The target was Holliday junction resolvase.

Target sequence: MKLKIEIEGIPPSVNHAYRKRGNGYGMYMTATAREFKEYVHYLAVKAMRKAKWTRLPNDKSFYKMKVYFYFKNRRHPDPNNLLKILIDALEGVVFENDRNIDIETNSSITGENKTLVVFEK

Starting nanobody, numbered sequentially along the chain: EVQLVESGGGLVQAGGSLRLSCAASGFDVVPYKMGWYRQAPGKQRVVVASISLYGRTDYPDSVKGRFTISRDNAKNTVYLQMNSLKPEDTAVYYCAKETPFGGDYSKHWGQGTQVTVSS

Predicted starting complex, target first:
Amino acid sequence: MKLKIEIEGIPPSVNHAYRKRGNGYGMYMTATAREFKEYVHYLAVKAMRKAKWTRLPNDKSFYKMKVYFYFKNRRHPDPNNLLKILIDALEGVVFENDRNIDIETNSSITGENKTLVVFEK
Amino acid sequence: EVQLVESGGGLVQAGGSLRLSCAASGFDVVPYKMGWYRQAPGKQRVVVASISLYGRTDYPDSVKGRFTISRDNAKNTVYLQMNSLKPEDTAVYYCAKETPFGGDYSKHWGQGTQVTVSS
């Protein structure tokens, strides 16, 4: 059983998604990251309804999450820095806890920034 | 296939009001940040209003308190209410699909609608 989420664009990097608080400790989410999470939440819920997908439970299982990053050009962010906000956006929606998620990333340069997320159970 | 059609522009006296409409086709406006831009002759196109998926709005100081962006999801249409218009608001106004995510959304605009504010 597969769930596919097609995202126009790429996640903001962790350095652009979170900022240090002015008091010198702690972090807050930027407006860009909040907007990305809202966009992904909408797309995920729509995809889950179409696939009749129920949220993956916090249990003893591992569920495959395949992430495909398609980059506009060679000036792309480090793919490893894109996962944090993407996982945060999907937690509590597609899955309960990321401890149960086995992640595989694949990246290519295609001329257009795009992200595909596929879950298997 | 993505199309944005702006309407509602015209000639208005200073202090007056206009309501612009942006009808979208080929995509649903709901998941996207939508924006209004304006371009005066010889100047760059600049944002004057934006609205997010959950209805958060943002405005530059030059129009804050005078302009209000809204949308009607059932009609797939975005609006700009412009009050207390000034001659410096004279421009062609464009509706746009926006994204901060590096996608190629902002290039989908219509031909624009002219707003002219006379003194």

All structures and binding outcomes described here were computed, and none rests on an experimental measurement.

## Mutant 1: Y105N

The binder mutation Y105N, in CDR3, left predicted binding essentially unchanged. The tyrosine had no stable contact with the target, whereas the asparagine lay against target strand residue E8. This contact brought no evident benefit, and the starting design was retained.

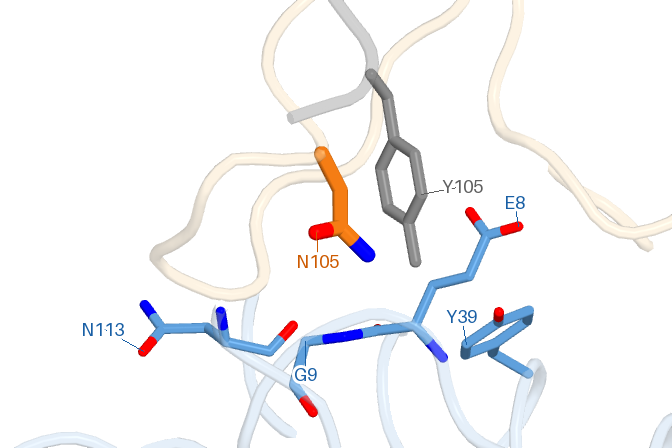
Y105N beside target E8, G9, Y39 and N113, with the old side chain in gray, the new one in orange and target residues in blue. Throughout, dashed lines are the polar contacts of just the one model drawn; only those that persist from model to model count as bonds in the text.

## Mutant 2: P31W and Y105H

Combining P31W in CDR1 with Y105H gave a predicted loss against the starting design. P31 had rested against target helix residues Y39 and Y42, and the mutant could not be placed reliably. Tryptophan may have been too bulky there, although its effect was not separated from that of Y105H.

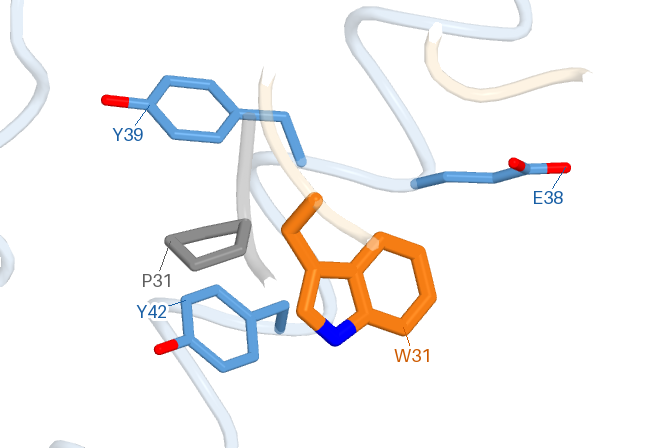
P31W with target E38, Y39 and Y42.

## Mutant 3: Y54M

With Y54M in CDR2, the binder performed about as well in silico as the starting design, which was kept. Both side chains packed against target E38, suggesting that this contact did not require an aromatic ring.

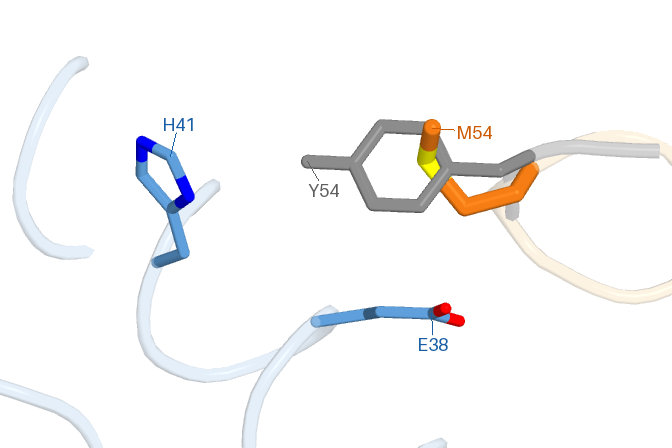
Y54M beside target E38 and H41.

## Mutant 4: K33N

The CDR1 mutant K33N was expected to be a weaker binder than the starting design. K33 had formed a salt bridge with target helix residue E35, and no dependable binding mode emerged with asparagine. A shorter, neutral side chain could not supply that charge pairing, which probably accounted for the loss.

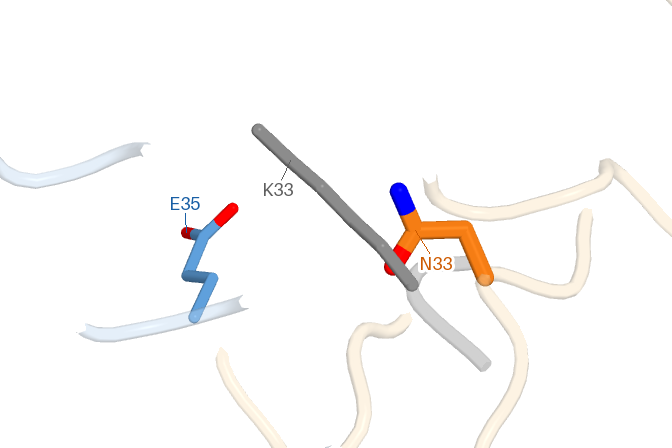
K33N and target E35.

## Mutant 5: F101D

F101D, in CDR3, produced a large predicted gain and became the best design so far. The phenylalanine had lain against target E35, F36 and Y39, with a hydrogen bond between its backbone and that of target I10. The aspartate instead nestled against target loop residues G9 and N113, hydrogen bonding to N113 and the I10 backbone.

The binder also shifted, bringing its T99 against target Y39 and its P100 against target F36 and Y39. A small hydrogen bond acceptor apparently suited the polar groups of the target loops, while its neighbors took over the aromatic surface.

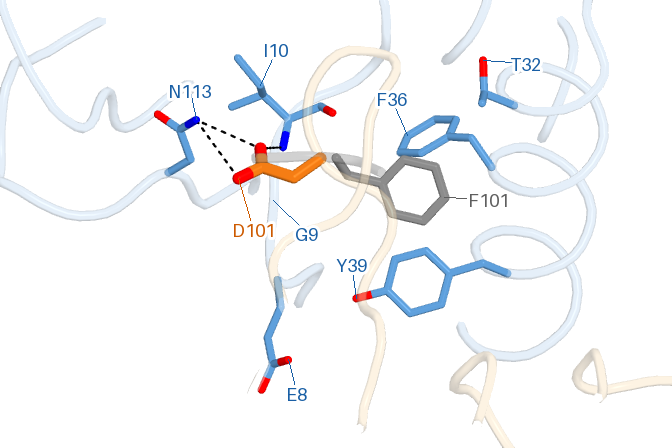
F101D among target G9, I10, F36, Y39 and N113.

## Mutant 6: Y32T

Adding Y32T in CDR1 to the F101D design caused a large predicted loss. Y32 had hydrogen bonded to target E8 and packed against target E8 and Y39, and the mutant had no convincing placement. Threonine retained a hydroxyl but presumably lacked the reach and ring surface to span strand and helix.

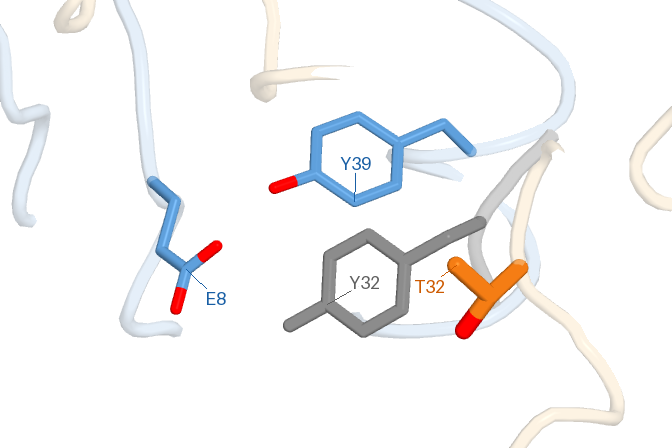
Y32T, laid onto the earlier design's pose, with target E8 and Y39.

## Mutant 7: L53W

The CDR2 mutant L53W underperformed the F101D design in silico by a wide margin. Leucine had touched target E38, Y39 and Y42, whereas tryptophan kept only E38. Binder P31 also lost contact with target Y39, K33 its salt bridge to target E35, and Y54 its hydrogen bond to target H41. The large indole seemingly disturbed the fit along the helix.

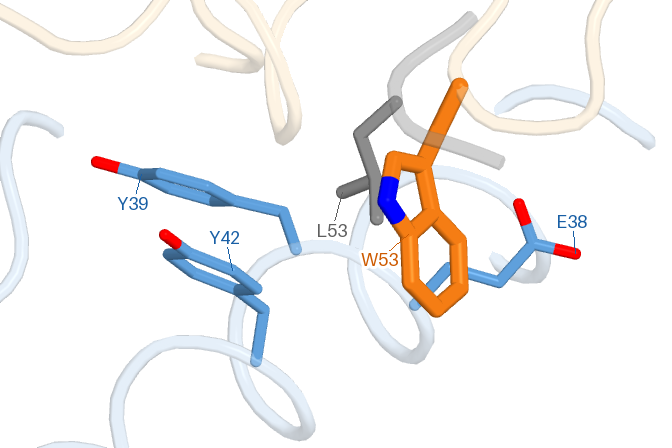
L53W beside target E38, Y39 and Y42.

## Mutant 8: P100L and D101L

Together, P100L and D101L were expected to make a much weaker binder than the best design so far. P100 had covered target F36 and Y39, while D101 had hydrogen bonded to target I10 and N113. The mutant's position on the target was uncertain. Losing the rigidity of proline, the hydrogen bonds of aspartate, or both could have unsettled CDR3.

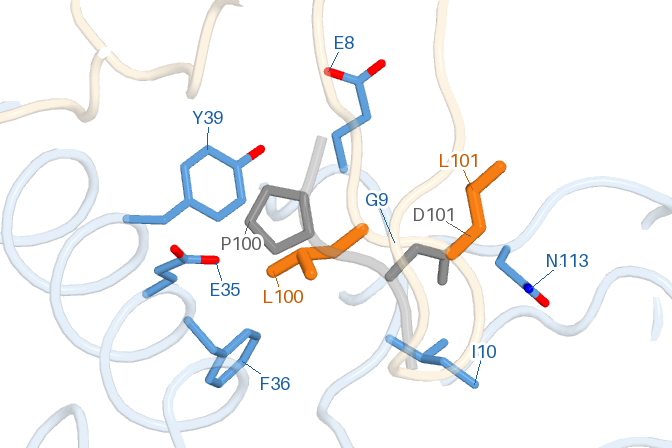
P100L and D101L with target G9, I10, F36, Y39 and N113.

## Mutant 9: T99M and G103Y

The CDR3 pair T99M and G103Y brought a predicted loss relative to the F101D design. M99 preserved the threonine's contact with target E8 but not with Y39. G103 had only grazed target P12 and T32, whereas Y103 reached target H16 and P77.

Binder P100 and Y105 gained contact with target E35, but P100 left target Y39 and Y54 lost its hydrogen bond to target H41. The new contacts may not have compensated for reduced packing on Y39, though neither mutation was tested alone.

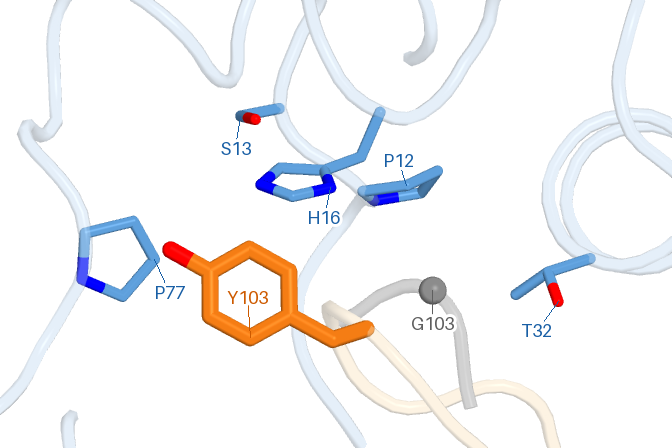
G103Y with target P12, H16, T32 and P77.

## Mutant 10: V29F and L53M

V29F in CDR1, combined with L53M, outperformed the F101D design in silico, and both mutations were carried forward. Neither valine nor phenylalanine at position 29 engaged the target consistently, and methionine kept only the leucine's contact with target Y42.

The binder moved so that its D28 packed against and hydrogen bonded to target Y42, and its S52 met target E35. Meanwhile, binder Y32 and T99 stopped packing against target E8, and Y54 lost its hydrogen bond to target H41. The gain may have come from this repositioning, but could not be assigned to either mutation.

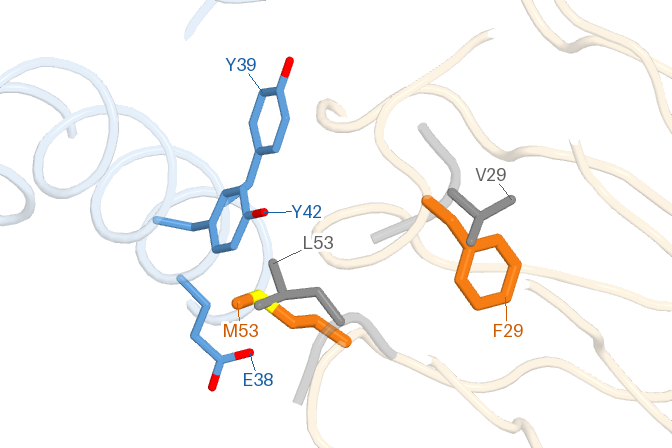
L53M and V29F with target E38, Y39 and Y42.

## Mutant 11: M53L and Y105F

Pairing the reversion M53L with Y105F led to a predicted loss against mutant 10. Leucine kept the contact with target Y42 and added E38. Binder Y105 had by now been touching target K72 and N113 and hydrogen bonding to N113, whereas phenylalanine touched only K72. The missing hydroxyl was a plausible cause, although the reversion could have contributed.

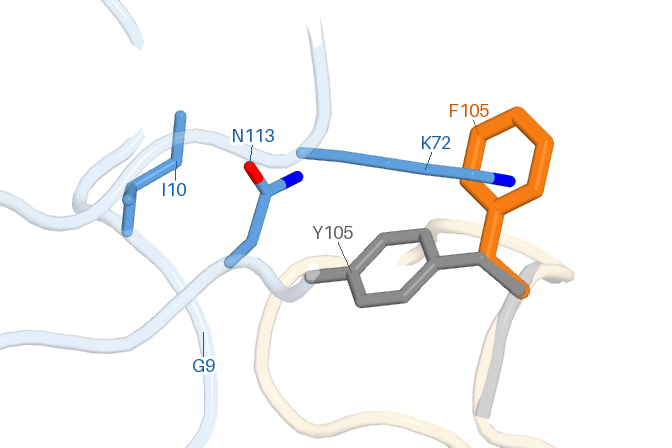
Y105F beside target G9, I10, K72 and N113.

## Mutant 12: K97N and Y105Q

The mutant carrying K97N and Y105Q in CDR3 was expected to be a far weaker binder than mutant 10. K97 had formed a salt bridge with target E8, and Y105 had engaged target K72 and N113. No reliable complex was obtained, so the loss of either set of interactions might have been responsible.

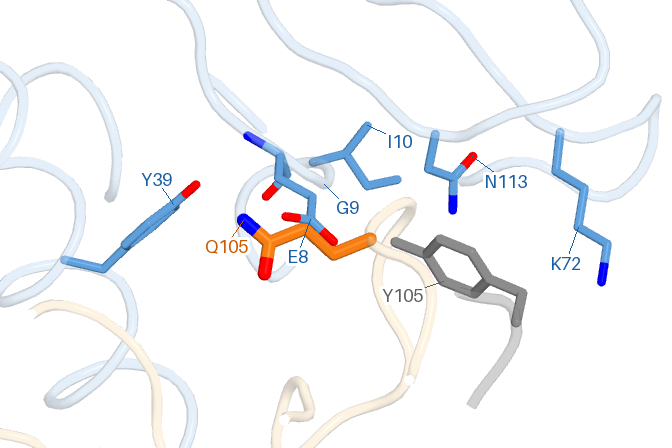
Y105Q, laid onto the earlier design's pose, with target E8, K72 and N113.

## Mutant 13: M53L and E98M

When M53L was paired with E98M in CDR3, the result was a predicted gain over mutant 10, making this the best design so far. Binder residue 53 exchanged target Y42 for E38, and residue 98 had no persistent target contact before or after. Binder Y32 and T99 regained their packing against target E8, and R56 settled against target E35. Contacts were lost between binder P100 and target E8, D101 and target F36, and Y105 and target K72.

Removing a negative charge may have helped against this acidic site, or altered the shape of CDR3, but the contacts offered no clear explanation.

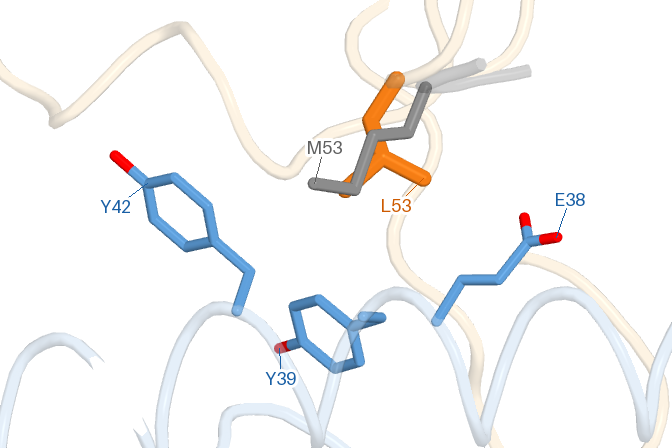
M53L with target E38, Y39 and Y42.

## Mutant 14: P31L and Y32A

P31L with Y32A resulted in a large predicted loss against mutant 13. P31 had fitted against target Y39 and Y42, and Y32 had bridged target E8 and Y39. The mutant could not be positioned with confidence. Removing the tyrosine might have sufficed, given the result for Y32T, so the share due to P31L remained unknown.

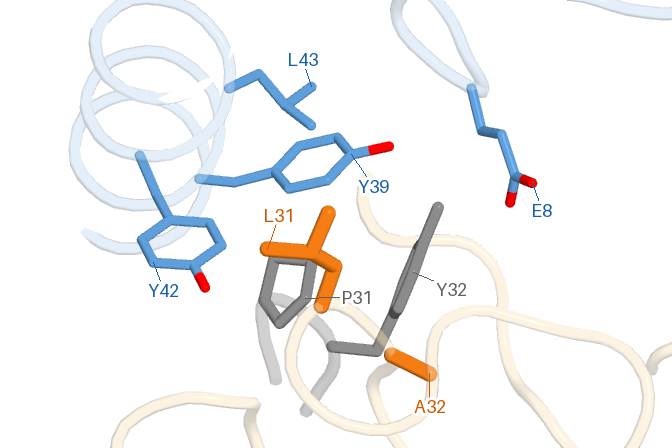
P31L and Y32A beside target E8, Y39, Y42 and L43.

## Mutant 15: K33G

K33G underperformed the best design so far in silico. Lysine had packed against target E35 and formed a salt bridge with it, whereas glycine made no lasting contact. Binder R56 also lost its packing and salt bridge with E35. New contacts from binder T99 to target Y39 and from Y105 to target E35 apparently did not compensate, which, like K33N, pointed to the value of a positive charge here.

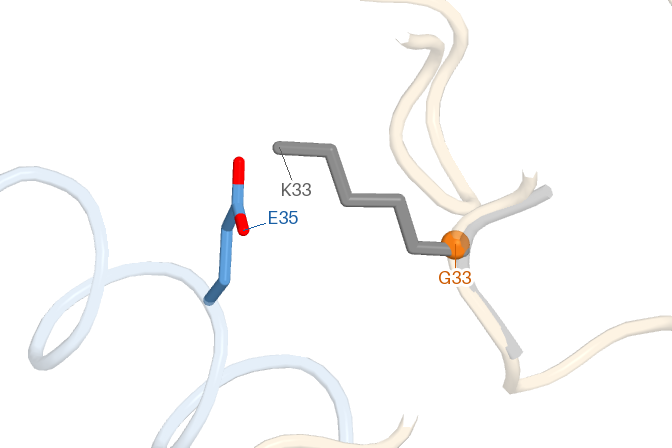
K33G and target E35.

## Mutant 16: L53K

Introducing L53K was expected to yield a weaker binder than mutant 13. Leucine had packed against target E38, but lysine lay against target Y42 and formed no salt bridge with the glutamate. Binder R56 also ceased packing against target E35. Taken with L53W, this suggested a preference for a medium-sized hydrophobic side chain.

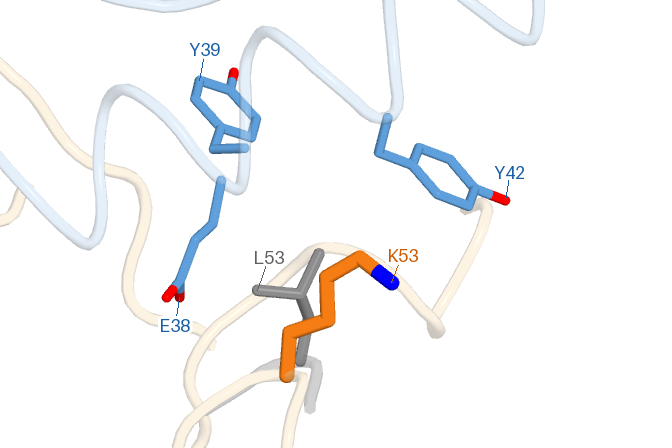
L53K beside target E38, Y39 and Y42.

## The resulting design and the target's preferences

The best design overall was mutant 13, which differed from the start by V29F, E98M and F101D. It was expected to be a much stronger binder than the starting nanobody, and its interface was modelled with confidence.

Final sequence: EVQLVESGGGLVQAGGSLRLSCAASGFDFVPYKMGWYRQAPGKQRVVVASISLYGRTDYPDSVKGRFTISRDNAKNTVYLQMNSLKPEDTAVYYCAKMTPDGGDYSKHWGQGTQVTVSS

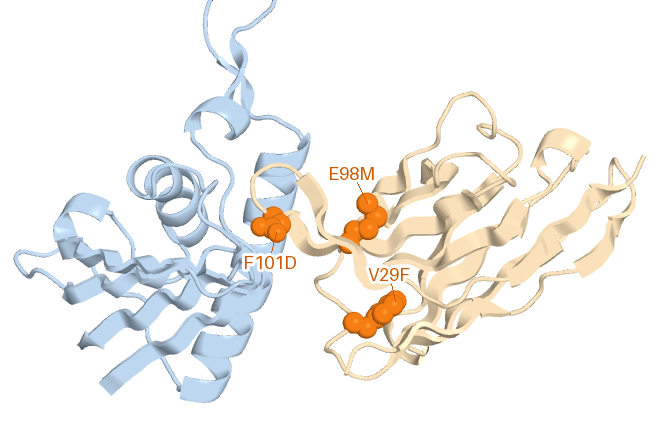
The whole final complex, with the target in pale blue, the binder in pale orange and side chains that differ from the start as orange spheres.

The predictions favored a binder that met the target's loops with hydrogen bonds, its glutamates with positive charges and its aromatic helix with close packing. The clearest preference was for aspartate over phenylalanine at binder position 101, facing target G9, I10 and N113, with binder G102 adding a backbone hydrogen bond to I10. Binder K33 and R56 paired with target E35, and K97 with target E8, although only K33 was tested in isolation.

Binder position 32 favored tyrosine, which spanned target E8 and Y39. Binder V30, P31 and P100 together covered target F36, Y39 and Y42, while D28 engaged target Y42 and K46. Leucine or methionine suited binder position 53, and position 54 tolerated methionine. Binder Y105 was replaceable at first but ultimately hydrogen bonded to target E35. Any benefit from binder F29 and M98 appeared indirect.

The predictions argued against shortening binder Y32, removing the charge of K33, or placing tryptophan or lysine at position 53. On the less certain evidence of paired mutations, they also disfavored larger side chains at binder positions 31, 99, 100 and 103, leucine at 101 and the loss of lysine at 97.